Engineer: The target is UPF0178 protein HMPREF9488_02140 from Bacillota: MRLLIDGDACPNKEEVKNLAQKYGIEMIVFADYAHLLEDDYYHVVHCEVGRDSVDMQIINQARPYDLVVTQDYGLASLLLGKQVKVIHVSGMIINIDNIDQLLMSRYISAKQRRAQKHLKGPSKRTLEIKNKFLNTLENLLENKDII

The starting nanobody, numbered sequentially, is: EVQLVESGGGLVQPGGSLRLSCAASGRTSSLLIMAWFRQAPGQEREFVAGIVVRSGSTLYADSVRGRFTNSRDNSKNTLYLQMNSLRAEDTAVYYCAAEGPLSYSSDDDGDDFAYWGQGTLVTVSS

The predicted pose of the binder on its target:
Amino acid sequence: MRLLIDGDACPNKEEVKNLAQKYGIEMIVFADYAHLLEDDYYHVVHCEVGRDSVDMQIINQARPYDLVVTQDYGLASLLLGKQVKVIHVSGMIINIDNIDQLLMSRYISAKQRRAQKHLKGPSKRTLEIKNKFLNTLENLLENKDII
Amino acid sequence: EVQLVESGGGLVQPGGSLRLSCAASGRTSSLLIMAWFRQAPGQEREFVAGIVVRSGSTLYADSVRGRFTNSRDNSKNTLYLQMNSLRAEDTAVYYCAAEGPLSYSSDDDGDDFAYWGQGTLVTVSS
Repeated sequence: MRLLIDGDACPNKEEVKNLAQKYGIEMIVFADYAHLLEDDYYHVVHCEVGRDSVDMQIINQARPYDLVVTQDYGLASLLLGKQVKVIHVSGMIINIDNIDQLLMSRYISAKQRRAQKHLKGPSKRTLEIKNKFLNTLENLLENKDII
Repeated sequence: EVQLVESGGGLVQPGGSLRLSCAASGRTSSLLIMAWFRQAPGQEREFVAGIVVRSGSTLYADSVRGRFTNSRDNSKNTLYLQMNSLRAEDTAVYYCAAEGPLSYSSDDDGDDFAYWGQGTLVTVSS
């Protein structure tokens, strides 16, 4: 198992790195050139716009049973077709059982959400989401042989 | 590089039926979701019906639920909208839209589909 990170979407990269190190998991961060990230532990793949985008590089490099962190449901749908595991940045596991409803909500409900896309909830909600994400991620990394 | 062409619009009496078609061509194997939208003169474009390409799962706006049926011909890359029990308020230009996970268009507007057809006019009038 490798841990592949959508660097444009994933929060808390330091905490994610600490978990990957704790369980001995190879970590790869995909980020555009505007973010000159470097690290002693994780490898950074620098991506361009378009054909070499973060999403395209993740799709091309992901292997069966890798774990991807992303917020992009379209990318998630393609990864599930390659037997790649997907966790959303909220801590939700994305799978065959929920991906269709996620896609419908994302692309069909967009008109109602357009008026609200500039506003997010309070920071206490963000802390709960962060903790759920990190706890779920830790469980997946600890149990990497369970499919 | 997906093209969408709508057809089947026309003039119909209240209570009548029409079937719209959207033929997709080009790189259609990467399509993820397809949808129908409509826009009446002076109004915002509004969602009508959508379908997830891989599973055939469908969703409808409340204003058309039970009257309209969205379906896809899996062999012809064609999306259909069967419209029954038509009302005057259904009068609009109907647009087909499509999105794929690798069809990069703009920033995460999120709300805009990457591909749109030219539209087909539906007029419901006595």

Analyst: Every structure and outcome here is a prediction, with no measured affinity behind it.

Engineer: Does the binder's CDR3 edit D107G gain or lose predicted affinity?

Analyst: Neither; predicted affinity is conserved, and the starting design stays. Neither aspartate nor glycine touches the target steadily here.

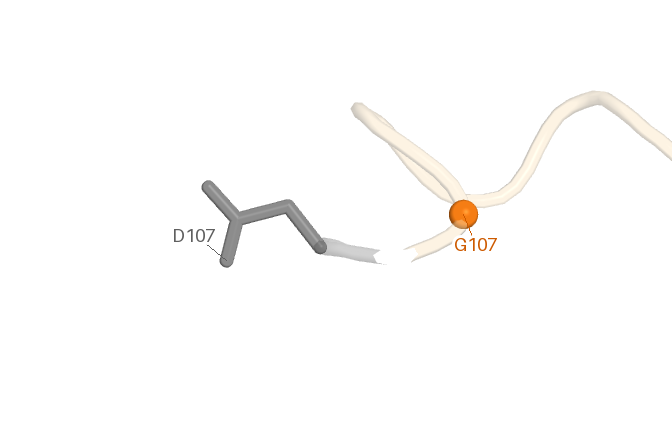
D107G, with the old binder laid onto the new pose and no target residue near enough to draw; close-ups show old side chains gray, new ones orange and target residues blue. Here and below, any dashes link polar atoms that lie close in one sampled model; a bond that most other predictions lack is treated as absent in the text.

Engineer: Is the modelled effect of V52M, in CDR2, positive, negative or null?

Analyst: Negative, so it is dropped. Valine sits against target D100 and M104, whereas the methionine mutant has no reliable pose. A longer side chain may not fit there.

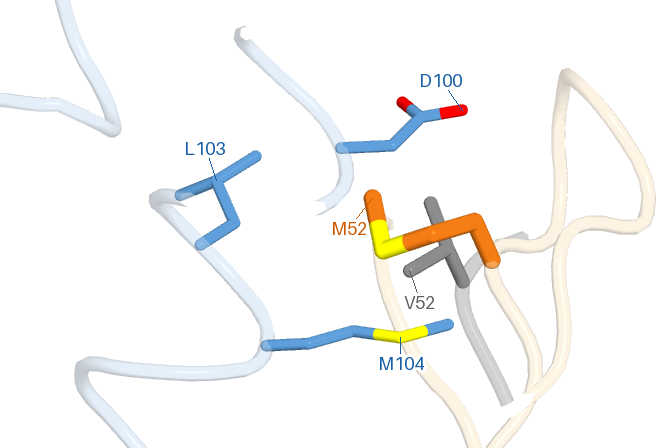
V52M with target D100, L103 and M104.

Engineer: How do L32Y, I33V and R54G together alter the interaction?

Analyst: The predicted interaction is diminished, and none is kept. In CDR1, L32 packs on target L103, and I33 on target M104, Y107 and I108; CDR2's R54 forms a salt bridge with target D100. The mutant cannot be placed confidently, and no single edit can be blamed.

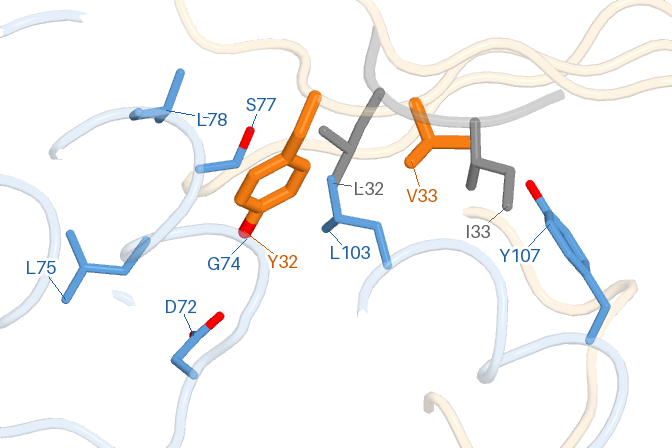
L32Y and I33V with target residues including L78, L103 and Y107.

Engineer: Claim: the CDR3 mutant G110D and the best design so far bind about equally. True or false?

Analyst: True as predicted, so the starting design remains. Glycine only grazes target R106 and Y107, and aspartate finds no steady partner.

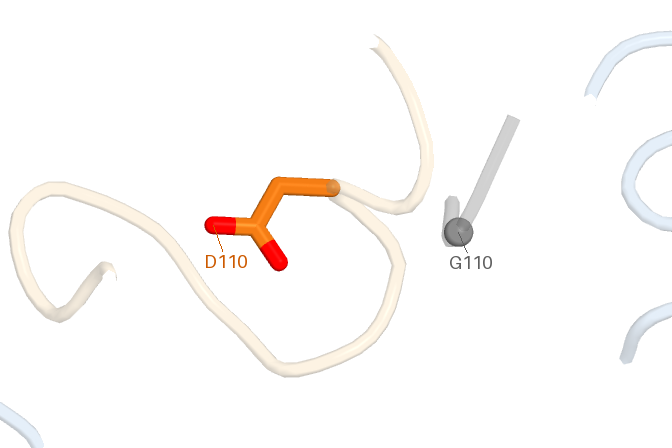
G110D, with the old binder laid onto the new pose and no target residue near enough to draw.

Engineer: Does D112N, also in CDR3, gain or lose affinity?

Analyst: It gains predicted affinity and becomes the best design so far. Neither side chain contacts the target steadily, but the pose shifts. Framework F47 moves from target I108 to Y107, binder I33 leaves target I108, and binder E99 leaves target Y107. Removing a charge may let the loop settle differently, though the contacts don't explain the gain.

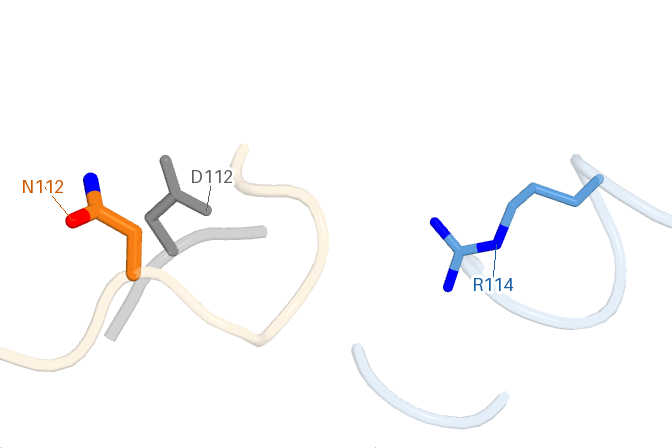
D112N with target R114.

Engineer: Is the effect of L59I, in CDR2, positive, negative or null?

Analyst: Strongly negative in the prediction, so leucine stays. It lies against target M104, Y107 and I108, while isoleucine leaves no dependable pose. Both are equally large and hydrophobic, so shape probably matters: isoleucine branches closer to the backbone.

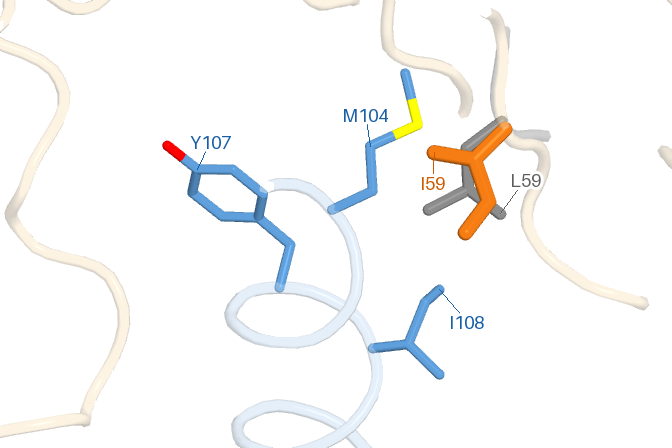
L59I with target M104, Y107 and I108.

Engineer: How do S55N, L59M and Y104W alter the interaction?

Analyst: The modelled interaction is diminished, and they are discarded. Binder N55 keeps serine's hydrogen bond to target D100, while M59 holds target M104 and I108 but loses Y107. In CDR3, tryptophan retains tyrosine's packing on target Y73, G74, L103 and R106 and adds D72, but lacks its hydrogen bond to the target's L103 backbone. Those losses may outweigh the additions, which include a salt bridge from framework E46 to target K111.

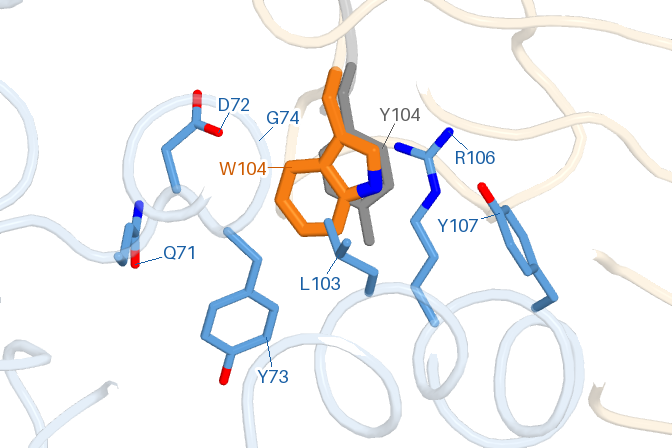
Y104W with target residues including Y73, G74, L103 and R106.

Engineer: Claim: the mutant with V52Y, D108Y and G110R binds about as well as the best design so far. True or false?

Analyst: False; it is predicted to bind far worse and is dropped, with no convincing pose. Beforehand, binder D108 only brushes target R106 and R113, and G110 brushes target R106 and Y107. Tyrosine may crowd valine's place against target D100 and M104, but that edit isn't isolated.

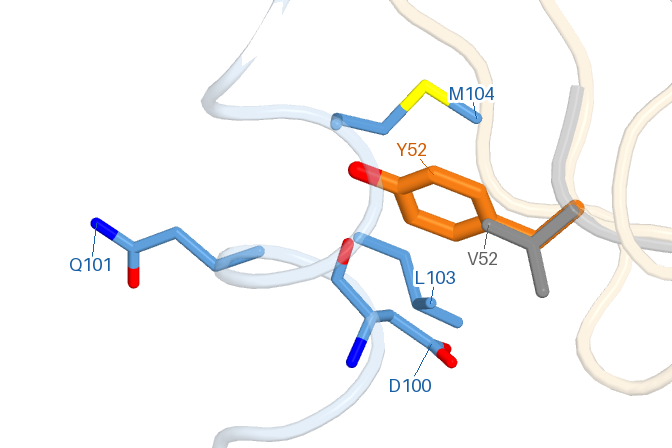
V52Y, laid onto the earlier pose, with target D100, Q101, L103 and M104.

Engineer: Does L102T, in CDR3, gain or lose affinity?

Analyst: It loses a great deal of predicted affinity, so leucine stays. Leucine rests on target M56 and L78; with threonine, the pose is uncertain. A short, polar side chain probably covers that greasy patch poorly.

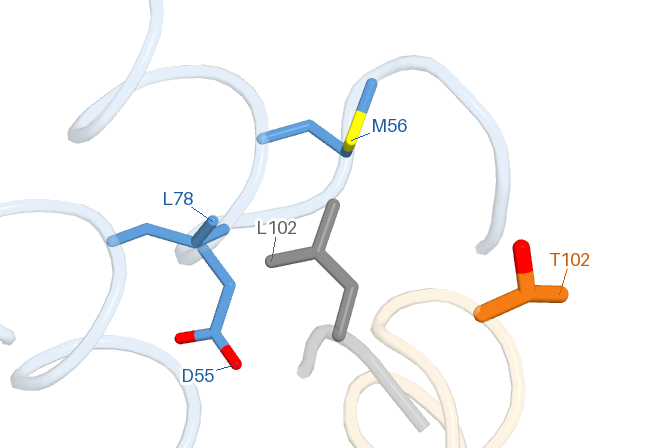
L102T, laid onto the earlier pose, with target D55, M56 and L78.

Engineer: Is the effect of I33T positive, negative or null?

Analyst: Negative as modelled, and it isn't kept. Isoleucine now packs on target L103 and Y107, whereas threonine reaches only target M104, although framework F47 regains target I108. This helix face seems to prefer the larger, nonpolar residue.

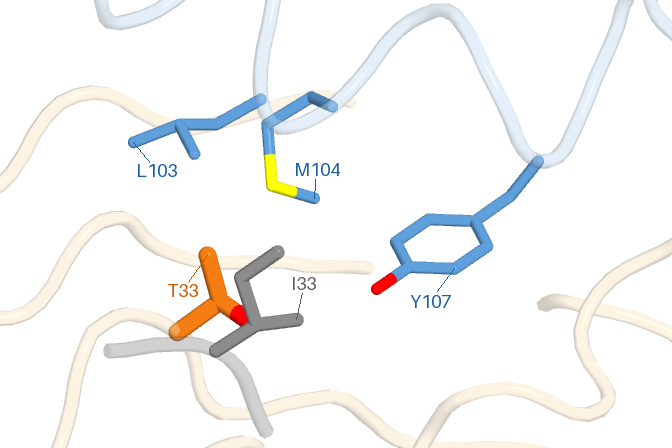
I33T with target L103, M104 and Y107.

Engineer: How do the CDR3 edits Y104R, S105W and D107E alter the interaction?

Analyst: The predicted interaction is diminished, so all are dropped. The pose shifts, and arginine trades tyrosine's packing and hydrogen bond for salt bridges with target D6, D55 and D72. Binder W105 loses serine's backbone hydrogen bond to target R106, and E107 merely skims target A110. The new charge pairs apparently don't repay what is lost, perhaps because burying charges costs them their water.

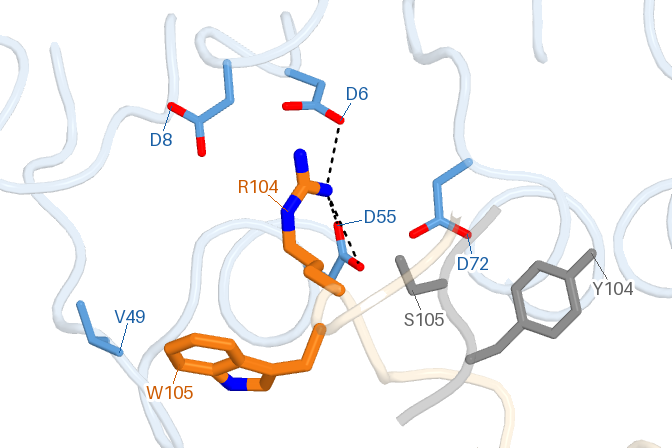
Y104R and S105W, with the old binder laid onto the new pose, and target residues including D6, D55 and D72.

Engineer: Claim: the CDR3 mutant S106D and the best design so far bind about equally. True or false?

Analyst: True by prediction, so the D112N design stays. Serine leans on target Y73, while aspartate only brushes target Q71 and R106, forming no salt bridge.

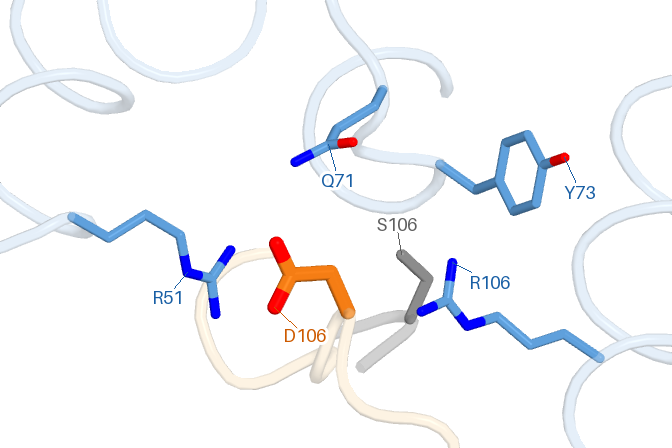
S106D with target R51, Q71, Y73 and R106.

Engineer: Do S55F, S105P and F113W together gain or lose affinity?

Analyst: They lose heavily in predicted affinity and are discarded. Originally binder S55 hydrogen-bonds to target D100, S105's backbone bonds to target R106, and CDR3's F113 packs on target Y107. The mutant has no trustworthy pose. Phenylalanine lacks serine's hydroxyl and proline constrains the backbone, but their effects can't be separated from tryptophan's.

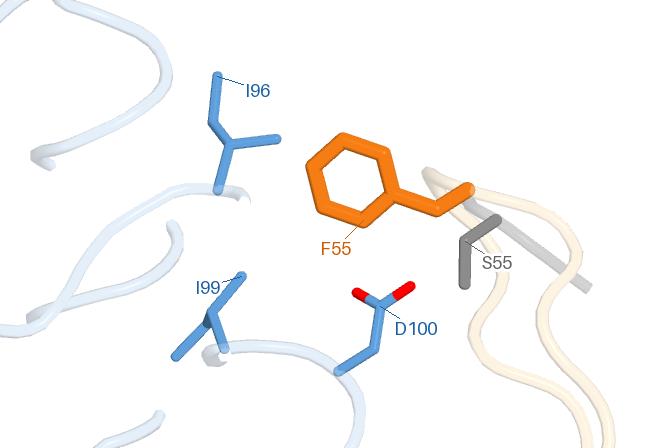
S55F with target I96, I99 and D100.

Engineer: Is the combined effect of L59S, L102A and G110V positive, negative or null?

Analyst: Negative in the prediction; none carries forward. Binder S59 keeps target M104 and I108 but loses Y107, A102 loses target M56 and L78, and V110 touches nothing steadily. As the pose shifts, binder L32 moves from target L103 to L78, and binder D109 and N112 pick up target Y107. These contacts seem not to make up for shortening both leucines.

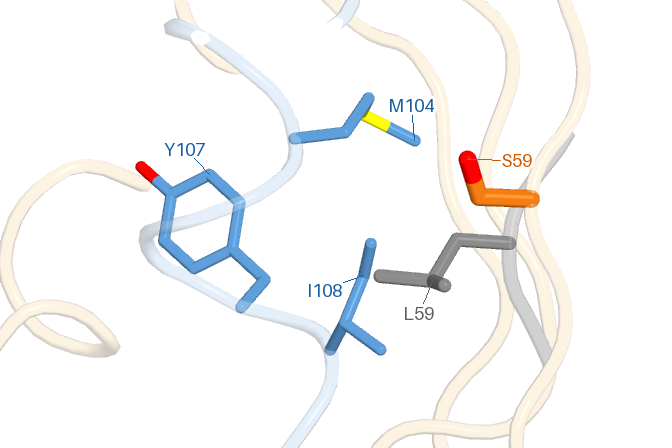
L59S with target M104, Y107 and I108.

Engineer: How do E99D, G100T and S106D, all in CDR3, alter the interaction?

Analyst: The predicted interaction is enhanced, making this the best design so far. Binder E99 barely reaches target R106, but the shorter D99 forms a salt bridge with it. Binder T100, like glycine, has no steady contact, D106 only grazes target Y73 and R106, and L102 loses target L78. S106D alone changed little, so the salt bridge is a plausible cause, though threonine might also steady the loop.

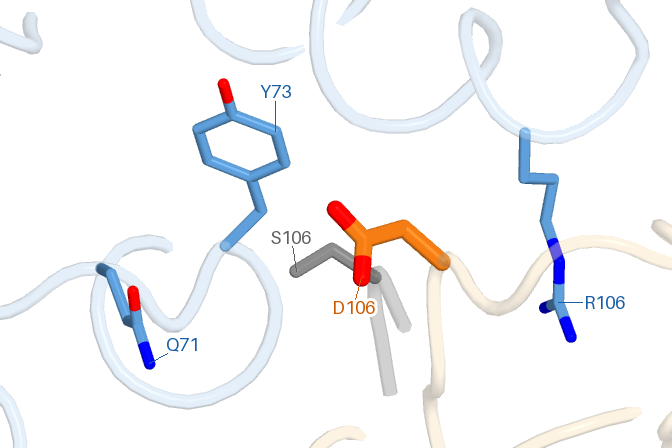
S106D with target Q71, Y73 and R106.

Engineer: Claim: the F113M mutant and the best design so far bind about equally. True or false?

Analyst: False; the mutant is predicted to bind better and is carried forward. Phenylalanine packs on target R106 and Y107, methionine on Y107 alone. Its flexible chain may fit the ring more comfortably, but the contacts alone don't account for the gain.

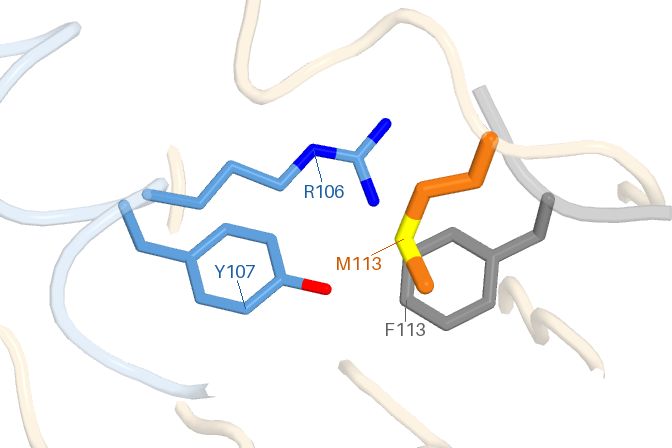
F113M with target R106 and Y107.

Engineer: Do V52H, R54G and G110W together gain or lose affinity?

Analyst: They lose much predicted affinity and are dropped. Histidine hydrogen-bonds to target D100 and still packs against it, but gives up valine's contact with target L103 and M104. Binder R54 has no steady contact by now, nor does its replacement, while W110 adds packing on target Y107 and A110. The lost nonpolar contact is a suspect, consistent with the other edits at binder position 52.

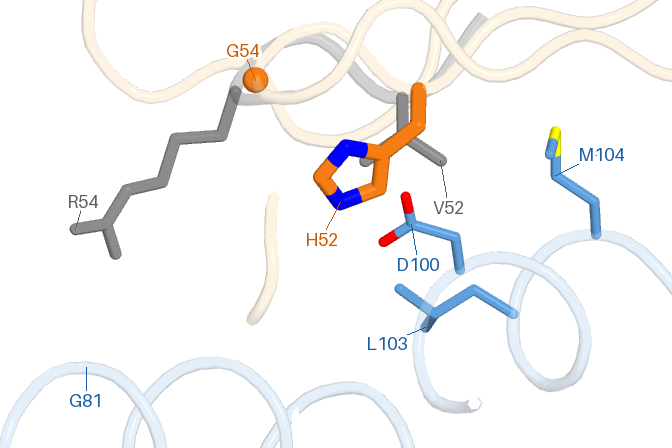
V52H and R54G with target G81, D100, L103 and M104.

Engineer: Is the effect of the CDR3 edits P101F, S103Y and G110E positive, negative or null?

Analyst: Strongly negative as computed, so none is kept. Binder P101 sits on target L78, S103 has no steady partner, and G110 grazes target R106 and Y107. The mutant's placement is unresolved; losing a rigid proline while adding bulky rings may distort the loop.

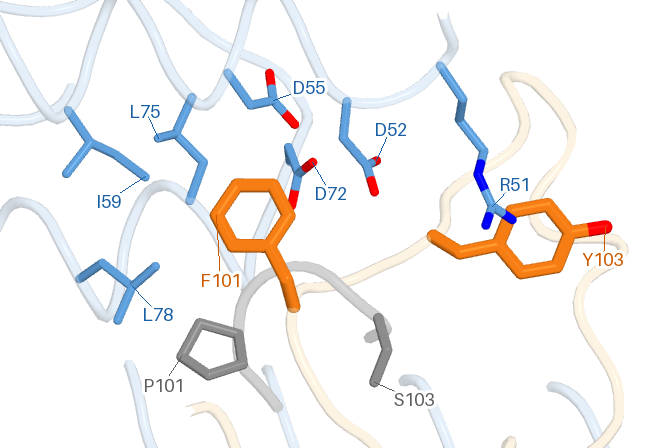
P101F and S103Y with target residues including D55, L75 and L78.

Engineer: Which design is best overall?

Analyst: The one carrying E99D, G100T, S106D, D112N and F113M. It is predicted to bind far better than the start, with moderate confidence in its interface. Its sequence is: EVQLVESGGGLVQPGGSLRLSCAASGRTSSLLIMAWFRQAPGQEREFVAGIVVRSGSTLYADSVRGRFTNSRDNSKNTLYLQMNSLRAEDTAVYYCAADTPLSYSDDDDGDNMAYWGQGTLVTVSS

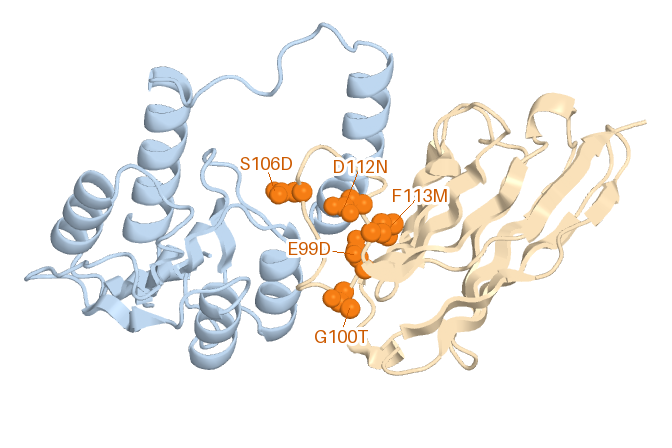
The final complex, target pale blue and binder pale orange, with side chains that differ from the start as orange spheres.

Engineer: What does this target want from a binder?

Analyst: The predictions favor well-fitted nonpolar side chains against the target helix bearing L103, M104 and Y107: binder L32, I33, V52, L59 and M113, supported by framework F37 and F47. Binder P101 and L102 cover target L78 and M56, and binder Y104 lies against target Y73 and G74 while hydrogen-bonding to the target's L103 backbone.

Polar contacts complete the modelled interface. Binder S55 and S57 hydrogen-bond to target D100, and binder D99 and D108 pair with target R106 and R113, respectively. Asparagine is favored over aspartate at binder 112, whose backbone, like that of binder S105, ends up bonded to target R106.

The predictions disfavor larger residues at binder 52, isoleucine at 59, threonine at 33 or 102, and, less certainly, replacing binder Y104. Single edits at binder 106, 107 and 110 make little difference, and new contacts are a poor bargain when they cost the established packing.